A histidine in a loop, flanked by a proline and a glycine, marks the site on this target, a blue (type 1) copper domain-containing protein from Myxococcota. The binder is an antibody Fv, numbered sequentially along each chain. All structures and outcomes here come from computation, not laboratory measurement.

Target: MRLPLALSVLLATTACGGDDGGGTAVDAPSSTVARVQCGGATIAGTVTAPGFAFTPMATTISVGQVVQFMMPATHNAISDEGLFTADFNATVCYRFDAARTYPFHCGPHGFTGTIVVQ

Starting binder: VH: EVQLVESGGGLVQPGGSLRLSCAASGYTFSDYVIHWVRQAPGKGLEWIGGILPRNGRTIFSPKFKGRFTISADTSKNTAYLQMNSLRAEDTAVYYCARLDEFWSFDYWGQGTLVTVSS VL: DIQMTQSPSSLSASVGDRVTITCRASSSSPYNLLHWYQQKPGKAPKLLIYSTSNLQSGVPSRFSGSRSGTDFTLTISSLQPEDFATYYCQQDYSYHPYYTFGQGTKVEIK

Co-folded model of the target and the binder:
């Protein structure tokens, strides 16, 4: 039985030499997005959702920078590619290590946002 | 004032198809998920699926995936339920309802009756 | 999946009675937002209470909602003739929410 998603992400961050070689040959590069502690990070962008949209809708950062997700009780943020999540009522931080665009959405409401890494 | 008006119900033979419409007014149509919910005569409410008109993202109850499709036309402020391979057990009043920020259905249409009978 | 079991399936009560209707969730979840709807014969459902205890605009104050663990309760403090209806609860799941209604409680005025 799998643990809650937040616990799975936590296990991935605590296993820093961990199981990123899980082996689907055509998958996105492993470890390109890493959960990090917000308290010790320099935050390059903050994503909120005060209505039916992410604010900002697009967050542009440089490779290796950290985005903070501050989600209200009514919205979450789910990576379209399964690379990160920010749960309802959560503040979580992720470092983005590859230059690309990372789409995400709110599960219940379907609106979208992007992290644009360049 | 928010209004939702269903139309397109009627009598149809088993195996037939029907498209229902949900015309919306009084709010920004593209921002809110529209859901379809049905009620067979003398029975409870049964959720079918929904769409965010802004981006076309849909979600379906597993029971209806494959036979029913949902679409929206933002130029007409209208959502659609396409029903195929209709059966007698699909006889119901079909409602559209708007999903609010708190995941409740805050506004409903009056419903349109679909009767599947030989 | 979280299933909602609504009880009773029907009841009869007199004008002025206090009426309670319960929805029980099959498991606990931090995402247990529960909503209550009223449906009168031949009409669409109407939102009464959202997020467990918040009264929708225009709904009389005799309606209230509460939660204890996995039990959610709709209370009508003093039943009125216009409260003859069927009441439904509705809940959601996170990420890919599947909307689940309780089976309904029919309230009849004696």

At the start, the heavy-chain loops surround that histidine, H109, and reach target F52, T74 and D80. The light chain meets target D87, F88, G107 and P108.

What follows from E to D at heavy-chain position 101, in CDR-H3?

Prediction: The variant ranks lower than the starting design, which remains the running best. E101 packs against target F52 and T74, hydrogen-bonds to T74, and bonds through its backbone to H109. Aspartate keeps the packing but neither bond, and the pose shifts, although light-chain Y95 gains a bond to target D87. The shorter side chain may lack the necessary reach.

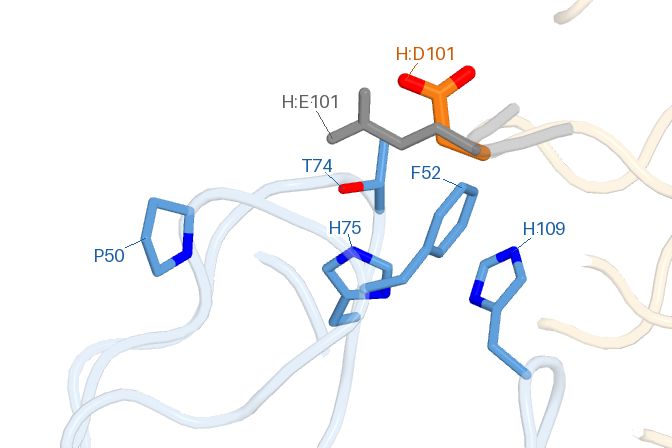
E to D at heavy-chain position 101, with the old side chain gray, the new one orange, and target residues including F52, T74 and H109 blue. The close-ups each come from a single predicted structure, whose polar contacts are dashed; the text follows the consensus of the predictions, so the two can differ.

How does Y to W at heavy-chain position 32, in CDR-H1, fare?

Prediction: It outperforms the start in silico and becomes the running best. Both rings rest on target F52, and the broader indole may cover it better. The gain comes despite lost hydrogen bonds from heavy-chain R54 to the target F52 backbone and from the heavy-chain E101 backbone to target H109.

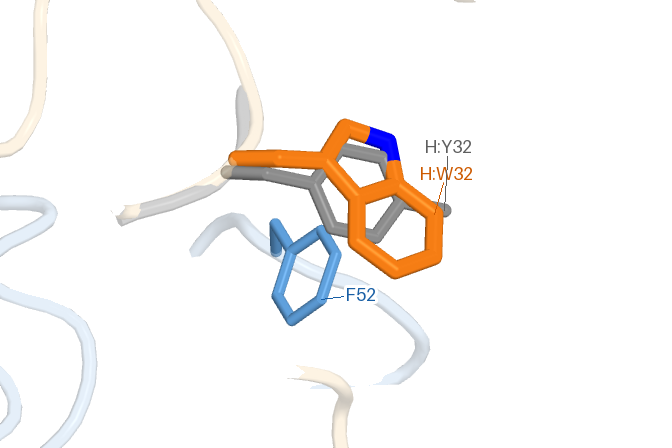
Y to W at heavy-chain position 32 beside target F52, with the old binder overlaid on the new pose.

What about D to G at light-chain position 92 together with Y to G at light-chain position 98?

Prediction: This variant scores far above the running best and replaces it, carrying W32 along. Neither CDR-L3 position touches the target steadily, before or after. Elsewhere, heavy-chain E101 regains its backbone bond to target H109, light-chain Y31 packs against target D87, and light-chain Y95 hydrogen-bonds to target N76. Glycine allows unusual backbone angles and may let the loop settle better, but neither substitution can be credited alone.

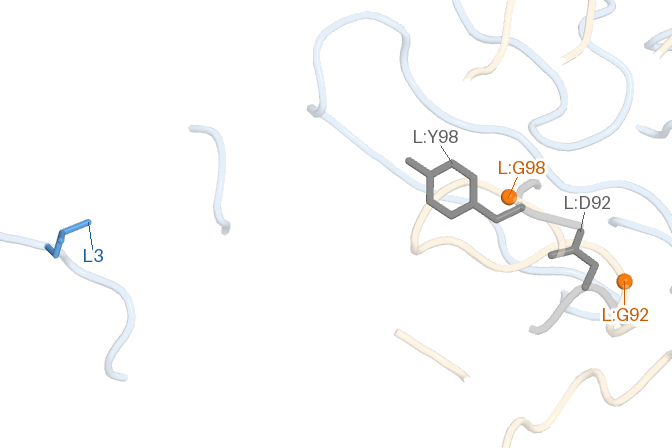
D to G at light-chain position 92 and Y to G at position 98, with target residue L3.

What does L to I at heavy-chain position 99 do?

Prediction: The variant is expected to be a much weaker binder and is dropped. In CDR-H3, leucine only grazes target P108 and H109, while isoleucine grazes F52 and H109. Heavy-chain E101 loses its backbone bond to H109, and light-chain Y31 its packing on target D87. Branching next to the backbone may disturb the loop's shape.

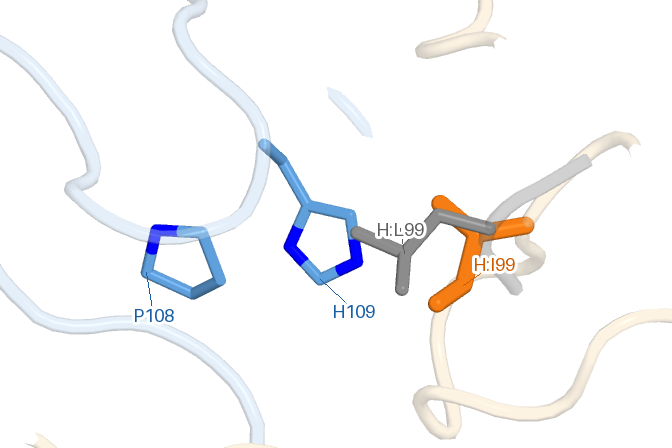
L to I at heavy-chain position 99, near target P108 and H109.

How does the design respond to D to K at heavy-chain position 31 with Y to K at light-chain position 99?

Prediction: It ranks far lower, so the running best stands. The heavy-chain residue skims target F52 either way, while the light-chain lysine gives up a faint touch on target P108. The pose shifts, and light-chain Y31, Y93 and Y95 lose contacts with target D87, G107 and N76, respectively. The added positive charge or the missing ring could be responsible.

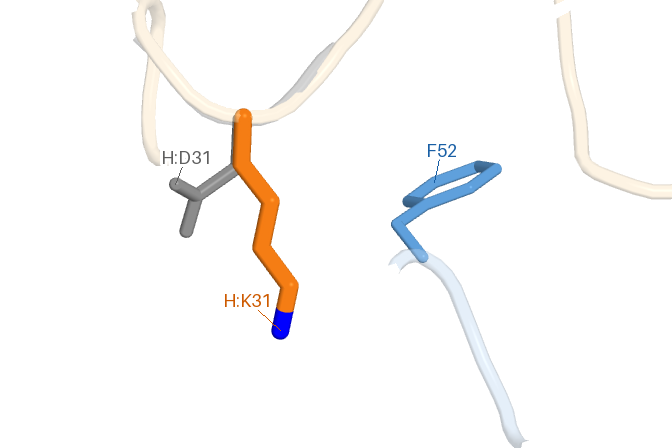
D to K at heavy-chain position 31 near target F52, with the old binder overlaid on the new pose.

What happens with D to H at heavy-chain position 100, in CDR-H3?

Prediction: By the model, the variant is far less likely to bind, and it is set aside. The aspartate's backbone hydrogen-bonds to target H109, whereas histidine makes no lasting contact. Light-chain Y31 also stops packing on target D87. A ring here may displace the backbone from its partner.

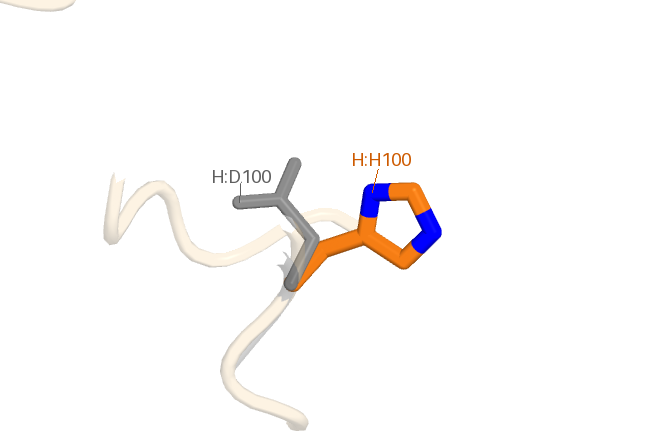
D to H at heavy-chain position 100, with the old binder overlaid on the new pose and no target residue near enough to draw.

Where does F to V at heavy-chain position 102, paired with Y to A at light-chain position 93, leave the design?

Prediction: It scores below the running best, which is retained. Valine only brushes target T74, where phenylalanine packed, and alanine gives up the tyrosine's packing on target F88, G107 and P108. In the shifted pose, heavy-chain E101 picks up target G51 and H75, but light-chain Y31 and Y95 lose contacts. Less aromatic surface is a plausible cause, with each substitution's share unknown.

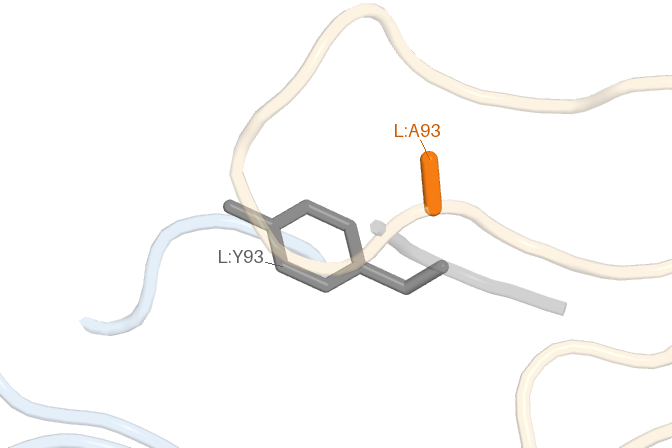
Y to A at light-chain position 93, with the old binder overlaid on the new pose and no target residue within drawing range.

What comes of L to T at heavy-chain position 52 plus E to N at heavy-chain position 101?

Prediction: The pair underperforms heavily in silico and is discarded. L52, in CDR-H2, had packed on target G110 and F111, while E101 had engaged F52, T74 and H109. Threonine offers less hydrophobic surface, and asparagine is shorter and uncharged. The model cannot place this variant reliably, so its contacts are unknown.

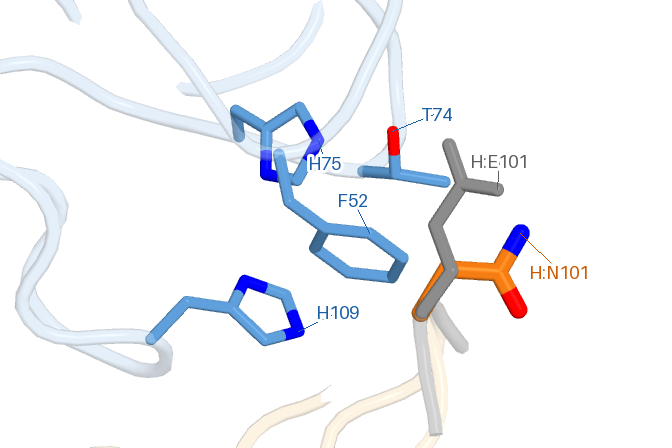
E to N at heavy-chain position 101, with target F52, T74, H75 and H109.

And L to I at heavy-chain position 52 with Y to E at light-chain position 99?

Prediction: This variant ranks far lower, leaving the running best in place. Isoleucine reshapes the side chain that lay against target G110 and F111, and glutamate puts a charge where a ring skimmed target P108. With the pose uncertain, contacts cannot say which matters.

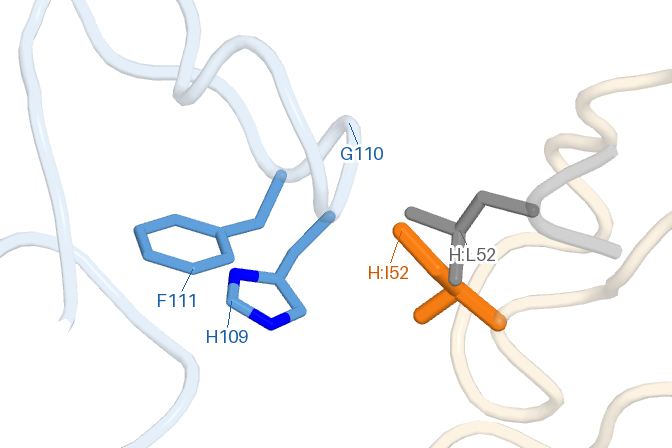
L to I at heavy-chain position 52, beside target H109, G110 and F111.

What is the effect of R to N at heavy-chain position 57 and D to F at heavy-chain position 100?

Prediction: A much weaker binder is expected, and neither substitution is kept. R57, in CDR-H2, had formed a salt bridge with target D80 and packed on H105 and G110. Asparagine lacks its charge and length, while phenylalanine brings another ring to the position that bonded to target H109. Either could hurt, but no dependable pose emerges.

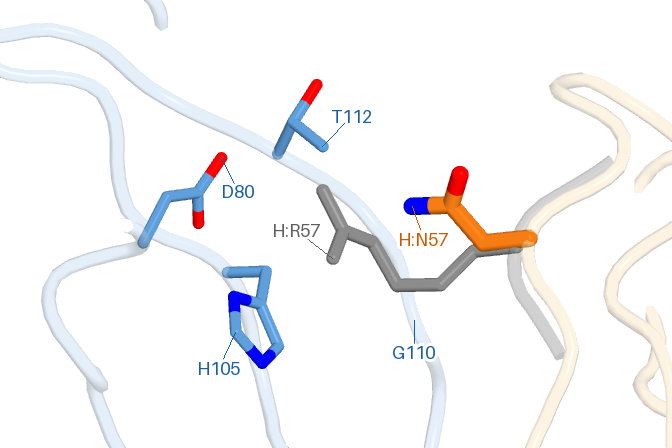
R to N at heavy-chain position 57 near target D80, H105 and G110, with the variant overlaid on the earlier pose.

How do N to Q at heavy-chain position 55 and D to E at heavy-chain position 100 fare together?

Prediction: They score far below the running best and are not adopted. In CDR-H2, glutamine trades the asparagine's hydrogen bond to the target G110 backbone for packing on F111 and T112 and bonds to T112. E100 keeps the backbone bond to target H109. Heavy-chain L99 and light-chain Y99 gain contacts, while heavy-chain L52 leaves target G110 and light-chain Y95 leaves target F88. The contacts do not readily explain so large a drop.

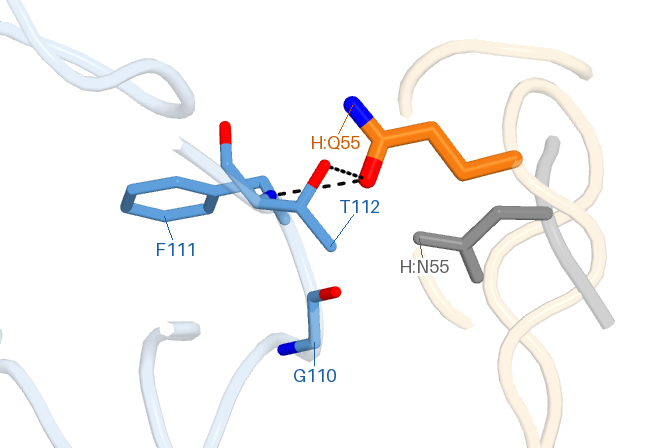
N to Q at heavy-chain position 55, beside target G110, F111 and T112.

What does E to D at heavy-chain position 101 do now, with W32 and both glycines present?

Prediction: It underperforms in silico, and glutamate stays. Aspartate packs on target F52 and hydrogen-bonds to T74 and H75, but loses the T74 packing and the backbone bond to H109. Light-chain Y31 loses its packing on target D87. Both aspartate variants lack the H109 bond, suggesting that glutamate's length lets it engage T74 while its backbone stays in place.

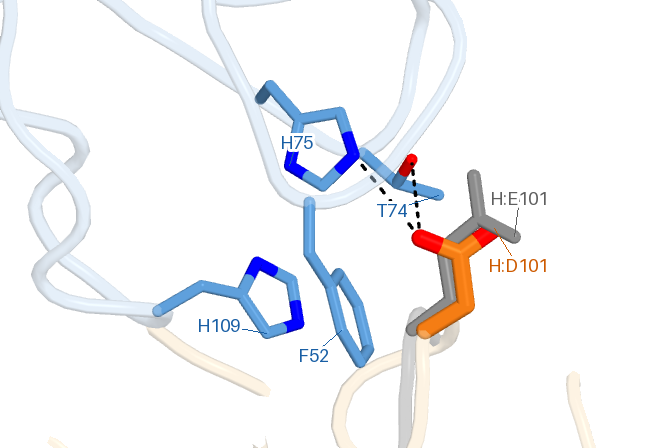
E to D at heavy-chain position 101, among target F52, T74, H75 and H109.

What about D to A at heavy-chain position 100 with Y to S at light-chain position 31?

Prediction: The variant is less likely to bind, by the model, and the running best holds. Alanine preserves the backbone bond to target H109, so that bond needs no acidic side chain. In CDR-L1, serine loses the tyrosine's hydrogen bond to target D87 and its packing on D87 and F88. Heavy-chain L99 gains packing on target H109, while light-chain Y95 leaves target I78. The missing tyrosine is a plausible cause, though not tested alone.

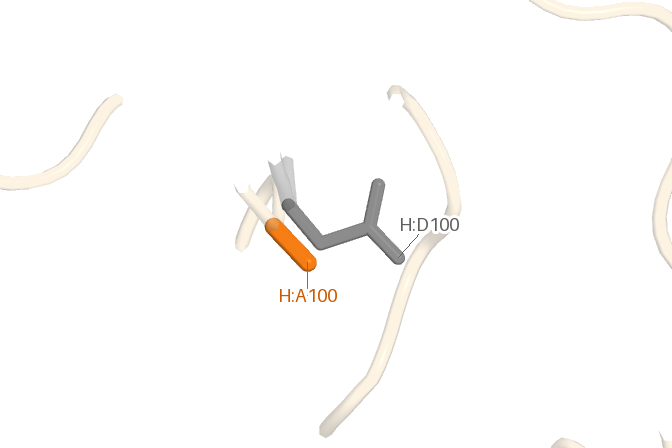
D to A at heavy-chain position 100, with no target residue close enough to show.

What results from E to G at heavy-chain position 101?

Prediction: It ranks far lower and is not carried forward. Glycine merely brushes target F52, T74, H109 and the N-terminal L3 and L5, with none of glutamate's hydrogen bonds. The pose shifts, and heavy-chain L52 comes off target F111. Removing the side chain probably costs both an anchor and some loop rigidity.

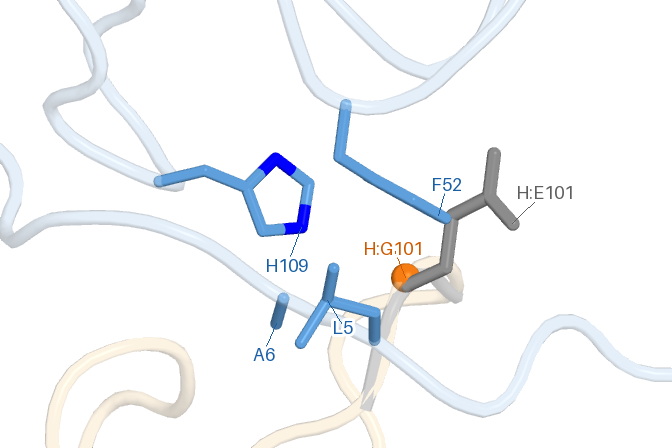
E to G at heavy-chain position 101 near target L5, A6, F52 and H109, with the old binder overlaid on the new pose.

How does N to D at heavy-chain position 55 combine with Y to K at light-chain position 31?

Prediction: The variant scores far below the running best and is dropped. N55 had bonded to the target G110 backbone, and aspartate cannot donate a hydrogen bond as the amide can. Lysine might pair with target D87 but has no ring to lay against F88. The pose is too uncertain to confirm either idea.

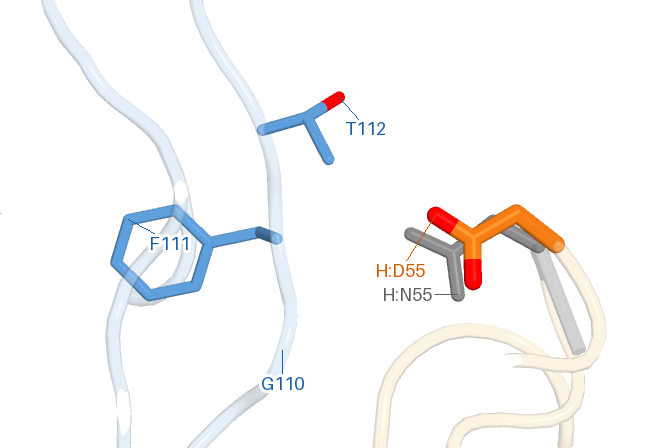
N to D at heavy-chain position 55 near target G110, F111 and T112, with the variant overlaid on the earlier pose.

The best design overall carries Y to W at heavy-chain position 32, D to G at light-chain position 92 and Y to G at light-chain position 98. It ranks far higher than the start, with a confidently predicted interface.

Final binder: VH: EVQLVESGGGLVQPGGSLRLSCAASGYTFSDWVIHWVRQAPGKGLEWIGGILPRNGRTIFSPKFKGRFTISADTSKNTAYLQMNSLRAEDTAVYYCARLDEFWSFDYWGQGTLVTVSS VL: DIQMTQSPSSLSASVGDRVTITCRASSSSPYNLLHWYQQKPGKAPKLLIYSTSNLQSGVPSRFSGSRSGTDFTLTISSLQPEDFATYYCQQGYSYHPGYTFGQGTKVEIK

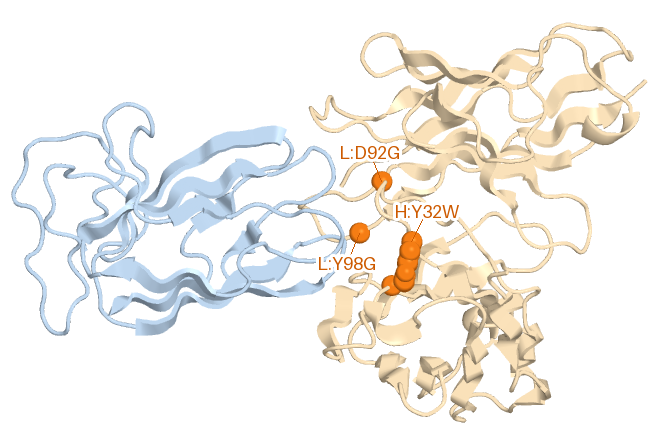
The whole final complex, with the target pale blue, the binder pale orange and the side chains that differ from the start as orange spheres.

The predictions favor a binder that surrounds the target's H109 loop and covers its nearby phenylalanines. On the heavy chain, that means tryptophan at 32 against target F52, glutamate at 101 bridging F52, T74 and H109, and leucine at 99. D100 bonds to target H109 through its backbone, V33 packs on it, and F102 and W103 cover target T74. Hydrophobic L52, the amide of N55 and positively charged R57 suit target F111, the G110 backbone and D80, respectively, though each was changed only alongside another residue.

On the light chain, the predictions favor tyrosines at 31, 93 and 95 around target F88, with Y31 and Y95 hydrogen-bonding to D87, and the glycine pair at 92 and 98. They disfavor shortening heavy-chain 101, isoleucine at heavy-chain 99, rings at heavy-chain 100 and, more tentatively, a charge at light-chain 99 or the loss of aromatic side chains at the interface.